# Nanobody variants against ribosomal protein bS20

The starting design was a nanobody modelled against a helical face of its target, the bacterial small ribosomal subunit protein bS20.

Target: MANIRSQIKRNRQNEKRRLRNRIYRGSARKAIKRARLAMEAQNLEEAIEAVRLAVKRLDKAAQKGSIHKRNAARRKSRLMKRLAALQAAQQGQQAAS

Starting design, numbered sequentially: QVQLVETGGGLVQPGGSLRLSCTASGFISRNDTMNWVRQAPGKGLEWLSGISVEIGKKYYADSVKGRFTISRDNAKNTLYLQMNSLQPDDTAVYFCAKMGLDPLPGVDWHITFIWGQGTQVTVSS

Structure prediction before any mutation:
């Protein structure tokens, strides 16, 4: 009786966690896609906002255990590097013109 | 406020090597990337290489991959660029740059791009 009810509670908590993890991963995935598209379009203002959101979503997903901290750090690292490259290119164009 | 100071530039013959250093004063967050960029005479800025502070992941532009090596000394807060097989096309002012995501109390995160005054590298006979 008590063991069966403990299993039912654990199963409900696992399902809630699974659904929450899908939401956090999906939110991070959408923000990363937005950032990639903005950077491909050379849209610095949109890229800055999209990367800021993506880093926030990746940190949240890692905090909740929805993705591994190392994977979150790797994805943040790549986004921040791509943003640095775009910023440098835009800054150099202003100086040349 | 973070300040970046580059050193190690100079005159070198084609095929030669140089090691650039960048000392950062001020706070460097784990979300930051440290980068090298350059500006050749009459050209725009070119991103060359970057390194993640948190995990040490290194990135290179195709134009310098295999010839340049980025590294960072966490204890000294110093960024390095080892440049080998230098050619006249590598002549430029080289800048150390930080792409950062800095928190502000009670508000959202800010993305910043900060760079130093640069160091001249000249490759000629």
């Amino acid at each position: 009786m008590a063991n069966i009810r403990s299993q039912i509670k654990r199963n409900r908590q696992n399902e809630k966690r699974r659904l929450r993890n899908r939401i956090y991963r999906g939110s991070a995935r959408k923000a990363i896609k937005r950032a990639r598209l903005a950077m491909e379009a050379q849209n610095l203002e949109e890229a800055i906002e999209a990367v800021r959101l993506a880093v926030k979503r990746l940190d949240k997903a890692a905090q909740k255990g929805s993705i591994h901290k190392r994977n979150a750090a790797r994805r943040k690292s790549r986004l921040m590097k791509r943003l640095a490259a775009l910023q440098a290119a835009q800054q150099g164009q202003q100086a040349a013109s | 406020q973070v300040q970046l100071v580059e050193t190690g530039g100079g005159l070198v013959q084609p095929g030669g090597s140089l090691r650039l250093s960048c000392t950062a004063s001020g706070f460097i967050s784990r979300n930051d990337t440290m980068n090298w960029v350059r500006q050749a005479p009459g050209k725009g800025l070119e991103w060359l290489s970057g390194i993640s502070v948190e995990i040490g992941k290194k990135y290179y532009a195709d134009s310098v991959k295999g010839r340049f090596t980025i590294s960072r000394d966490n204890a000294k807060n110093t960024l390095y660029l080892q440049m080998n097989s230098l050619q006249p096309d590598d002549t430029a002012v080289y800048f150390c740059a930080k792409m950062g995501l800095d928190p502000l109390p009670g508000v959202d995160w800010h993305i910043t791009f900060i760079w130093g005054q640069g160091t001249q590298v000249t490759v000629s006979s």

The binder's CDR1 and CDR2 lay along target A73 to K81. CDR3 covered target I48, V55, M80 and L83, while the framework met the stretch from target K81 to G92. All structures and outcomes here came from computation rather than measurement.

## 1. Positions 99 and 113

With M to L at position 99 and F to E at position 113, predicted affinity fell sharply. Binder M99 had rested against target M80 and L83, and binder F113 against target A84 and Q87. The variant could not be placed reliably; a charge may have suited this largely nonpolar patch poorly.

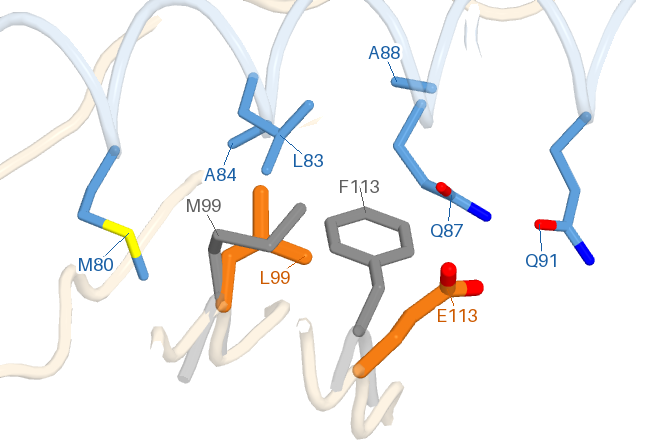
M to L at position 99 and F to E at position 113, overlaid on the earlier pose near target M80 and Q87 (old side chains gray, new orange, target blue). Throughout, dashed lines are the polar contacts of just the one model drawn; only those that persist from model to model count as bonds in the text.

## 2. Positions 52 and 101

Mutating S to I at position 52 and L to T at position 101 made the modelled interface deteriorate badly, leaving no dependable pose. Binder S52 had grazed target S77, and binder L101 had covered target V55. Crowding or lost hydrophobic contact could have been responsible.

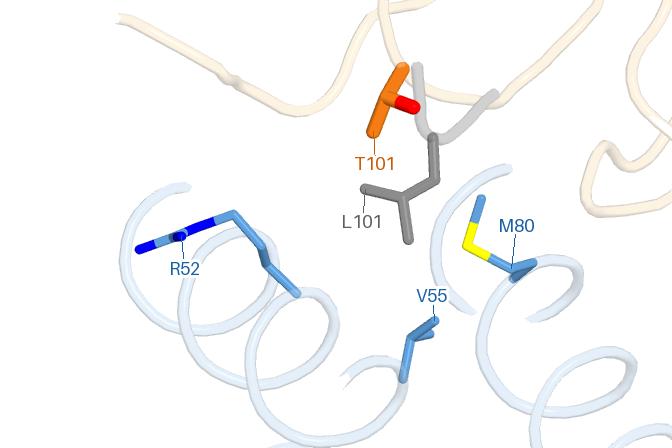
L to T at position 101, overlaid on the earlier pose near target R52, V55 and M80.

## 3. Positions 57 and 99

K to E at position 57 and M to I at position 99 raised predicted affinity, and both were carried forward. Binder E57 formed salt bridges with target R74 and R78, suggesting that an acid suited this basic patch better than lysine. Binder I99 kept contact with target M80 and A84, although binder D108 lost its bridge to target R52.

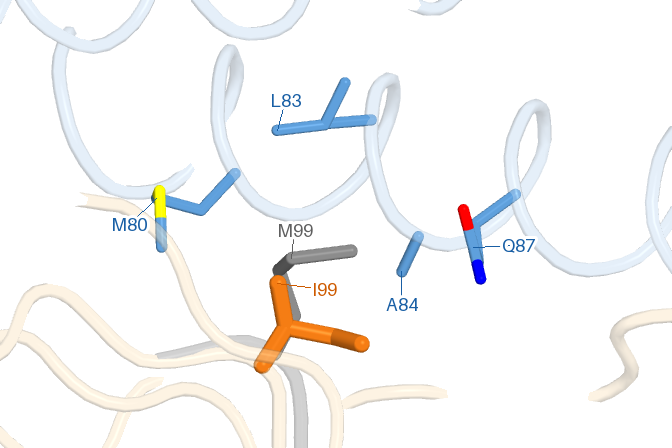
M to I at position 99, beside target M80, L83 and A84.

## 4. Positions 30 and 113

After R to W at position 30 and F to Q at position 113, predicted affinity fell far below that of the best design so far. Binder R30 had lacked a lasting contact, whereas F113 had nestled against target I48, L83 and Q87. Losing the ring seemed the likelier cause, but no trustworthy pose emerged.

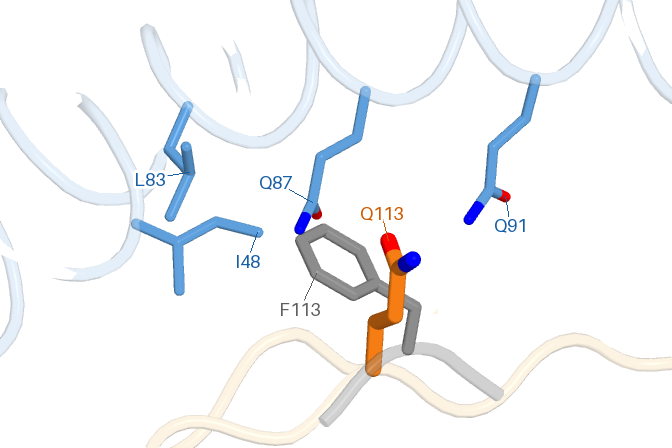
F to Q at position 113, near target I48, L83 and Q87.

## 5. Positions 55 and 113

This trial combined I to V at position 55 with F to S at position 113, and the modelled interface deteriorated severely. The variant's placement was uncertain. Smaller side chains may have weakened both the contact of binder I55 with target A73 and R74 and the packing around binder F113.

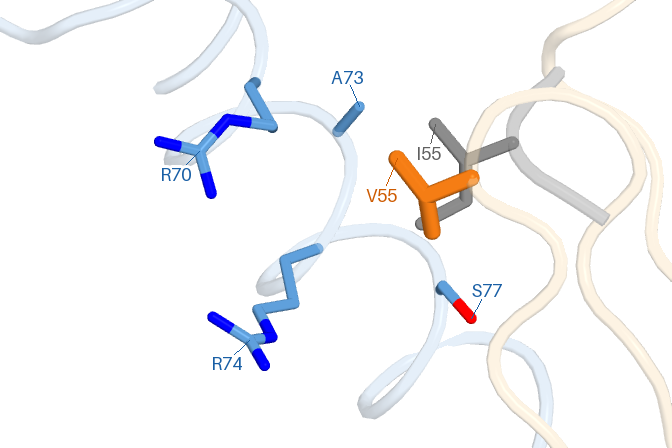
I to V at position 55, near target A73, R74 and S77.

## 6. Positions 107 and 109

V to G at position 107 and W to Y at position 109 improved the modelled interface, giving a new best design so far. Binder W109 had only brushed target R52; the tyrosine lay against target V55 and hydrogen-bonded to target D59. Glycine may have helped the loop settle. Binder D108 regained its bridge to target R52, while binder N31 and E54 lost their bonds to target K76.

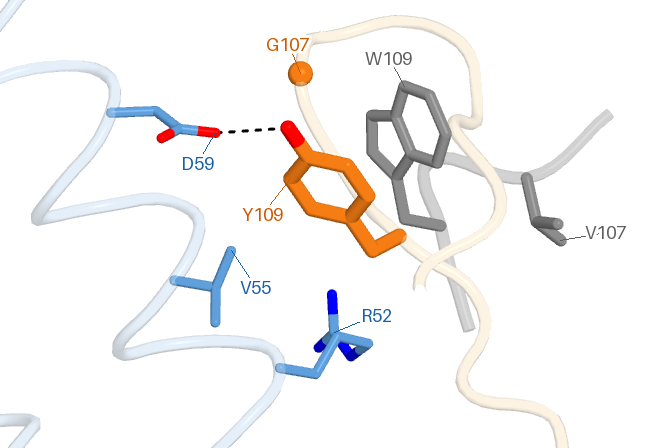
W to Y at position 109 and V to G at position 107, with target R52, V55 and D59.

## 7. Positions 52 and 107

With S to G at position 52 and G to N at position 107, predicted affinity fell. These positions still only skimmed target S77 and K56, respectively, so their own contacts did not explain the result. Elsewhere, binder D108 lost a salt bridge to target K56.

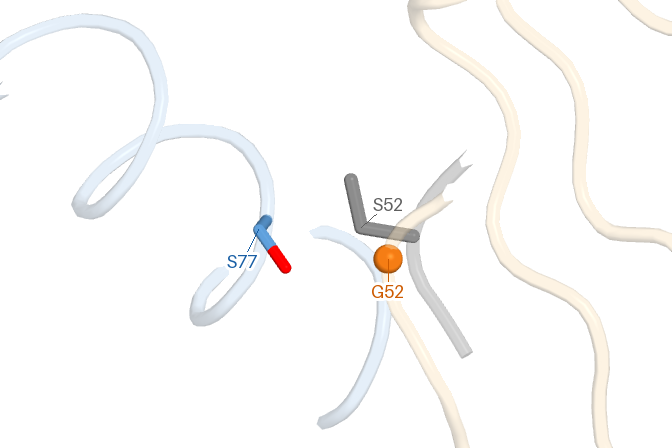
S to G at position 52, beside target S77.

## 8. Positions 33 and 113

The mutations were T to F at position 33 and F to Y at position 113. Predicted affinity rose, and both were kept. Where binder T33 had scarcely reached target M80, the phenylalanine spread across target M80, K81 and A84, plausibly filling a gap. Binder Y113 retained contact with target I48 and Q87, but not L83.

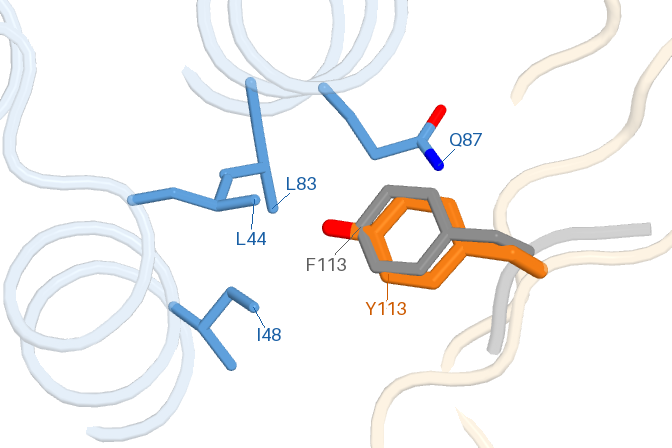
F to Y at position 113, among target I48, L83 and Q87.

## 9. Positions 108 and 109

Changing D to Y at position 108 and Y to D at position 109 left predicted affinity about level, and the pair was not kept. Binder Y108 leaned on target R52 in place of the salt bridge, while binder D109 gave up target V55 and D59. A regained hydrogen bond between binder N31 and target K76 may have partly compensated.

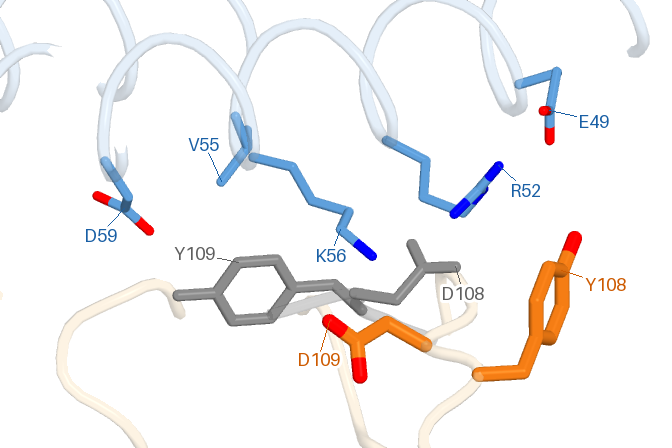
D to Y at position 108 and Y to D at position 109, near target R52, K56 and D59.

## 10. Positions 33 and 54

Following F to N at position 33 and E to I at position 54, the modelled interface deteriorated. Binder N33 hydrogen-bonded to the backbone of target S77 but lacked the ring's broad packing. Binder I54 still touched target A73 but could not pair with target K76. Either loss may have mattered.

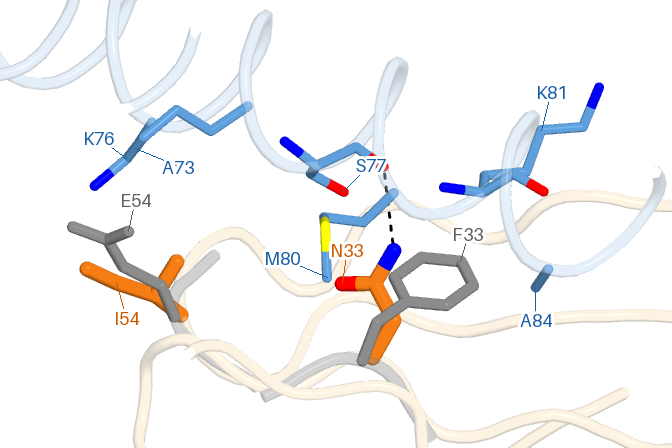
F to N at position 33 and E to I at position 54, with target K76, S77 and M80.

## 11. Positions 31 and 35

N to T at position 31 and N to V at position 35 lowered predicted affinity. Binder T31 lost the asparagine's faint contact with target K76 and M80, binder V35 stayed marginal, and binder V37 came away from target A88. These small shifts offered no clear explanation.

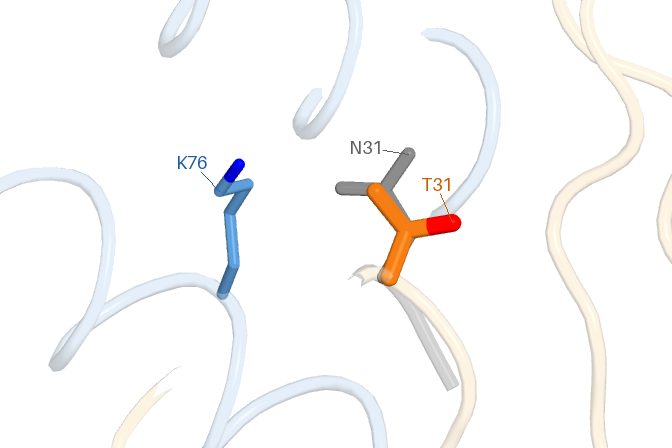
N to T at position 31, near target K76.

## 12. Positions 57 and 59

When E to Q at position 57 was paired with Y to D at position 59, the modelled interface deteriorated. Binder Y59 had lain along target S77, R78 and K81, hydrogen-bonding to the serine. The aspartate held only target K81, and its salt bridge apparently did not replace that coverage. Binder position 57 made only glancing contacts in either model.

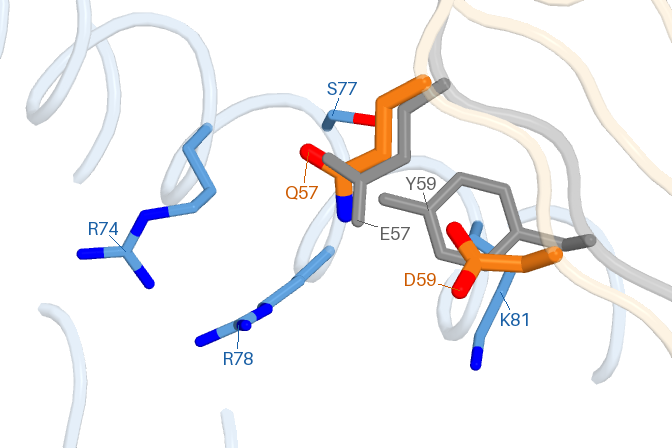
E to Q at position 57 and Y to D at position 59, facing target R74, S77, R78 and K81.

## 13. Positions 112 and 113

With T to P at position 112 and Y to F at position 113, predicted affinity hardly moved, and the best design so far stood. Binder position 112 made no lasting contact either way. Binder F113 kept target I48 and Q87 and added L83, suggesting that the tyrosine hydroxyl was dispensable.

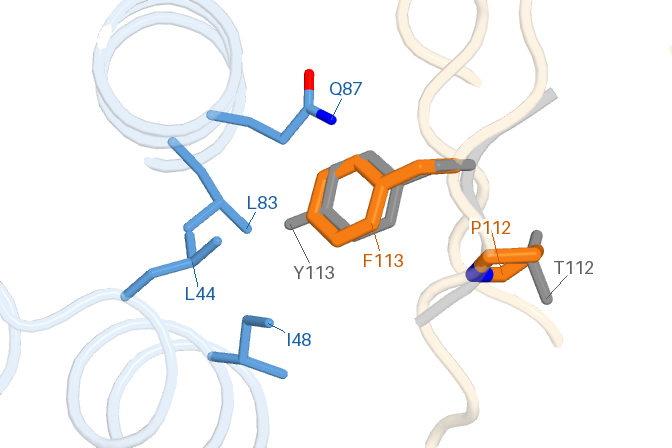
T to P at position 112 and Y to F at position 113, with target I48, L83 and Q87.

## 14. Positions 99 and 103

I to T at position 99 and P to K at position 103 made little difference to predicted affinity and were not retained. The smaller binder T99 held target M80 but released L83 and A84, while binder position 103 stayed off the interface. A bridge from binder E57 to target R74 may have offset the loss.

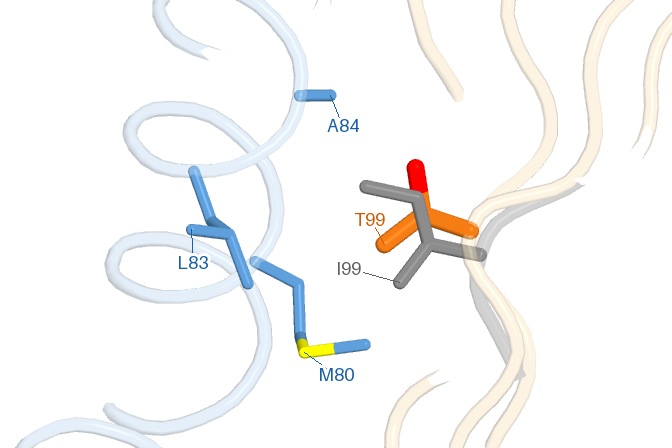
I to T at position 99, beside target M80, L83 and A84.

## 15. Positions 107 and 113

After G to Y at position 107 and Y to H at position 113, predicted affinity held roughly steady, so neither was adopted. Binder Y107 reached target D59, K60 and Q63. Binder H113 lost target I48 but hydrogen-bonded to target Q87. Gains and losses may have cancelled.

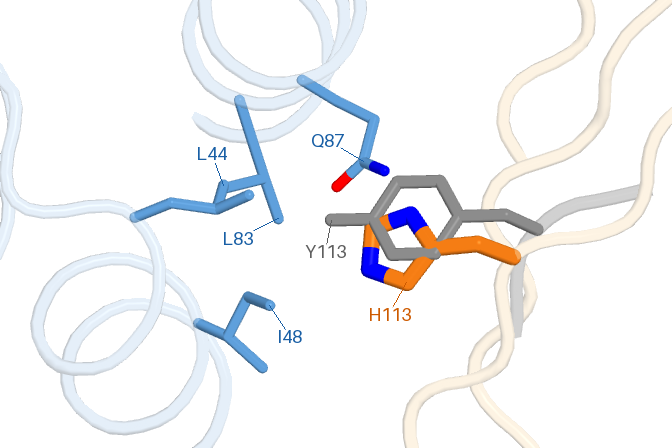
Y to H at position 113, near target I48, L83 and Q87.

## 16. Positions 54 and 113

Combining E to W at position 54 with Y to I at position 113 roughly matched the best design so far in predicted affinity, without replacing it. Binder W54 traded a salt bridge for packing along target A73, K76, S77 and M80, plus a hydrogen bond to the A73 backbone. That perhaps balanced binder I113 retaining only target Q87.

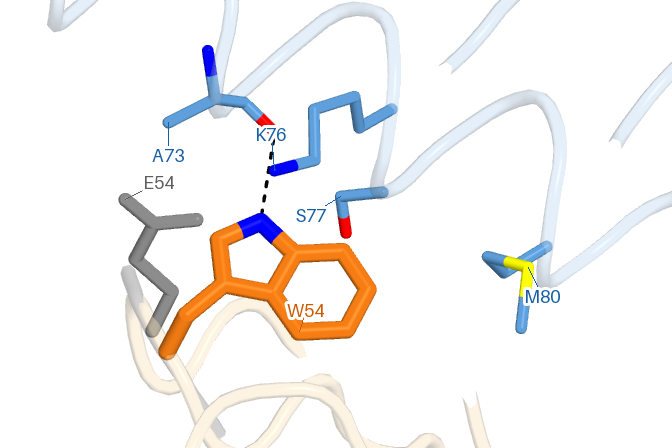
E to W at position 54, alongside target A73, K76, S77 and M80.

## 17. Positions 35 and 109

With N to E at position 35 and Y to M at position 109, predicted affinity fell. Binder M109 lost the tyrosine's contact with target V55 and its hydrogen bond to target D59. Binder E35 put a charge near nonpolar target A84, which may also have been costly.

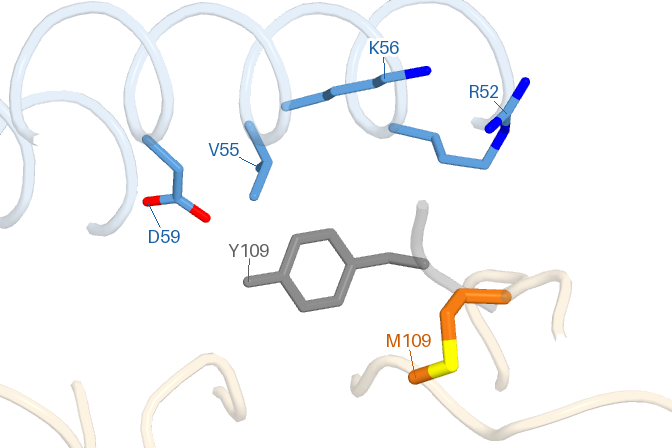
Y to M at position 109, near target R52, V55 and D59.

## What the predictions favored

The best design overall came from trial 8, with predicted affinity far above the start and a moderately confident modelled interface. It carried F33, E57, I99, G107, Y109 and Y113.

Final design: QVQLVETGGGLVQPGGSLRLSCTASGFISRNDFMNWVRQAPGKGLEWLSGISVEIGEKYYADSVKGRFTISRDNAKNTLYLQMNSLQPDDTAVYFCAKIGLDPLPGGDYHITYIWGQGTQVTVSS

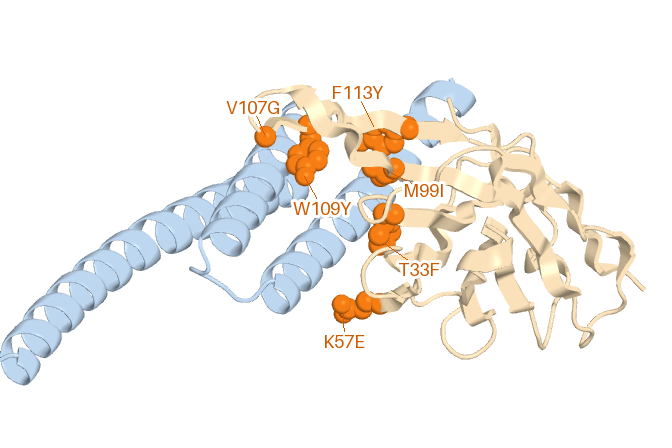
The final complex, with the target pale blue, the binder pale orange and side chains that differ from the start as orange spheres.

Because mutations came in pairs, preferences at single positions were inferences. The predictions favored aromatic rings along the target's helices: binder F33 over target M80 to A84, binder Y59 along target S77 to K81, and binder Y109 at target V55 and D59. Binder I99, L101 and I111 added hydrophobic packing, extended by framework W47 and W115, although position 99 also accepted threonine.

Acids at binder positions 54, 57 and 108 complemented the target's basic residues, but the bridges from 57 came and went, and aromatics were tolerated at 54 and 108. Binder position 113 accepted a ring or a bulky hydrophobic side chain (F, Y, H or I). The predictions favored avoiding E, Q or S there, and keeping the rings at 33 and 59 over small polar replacements.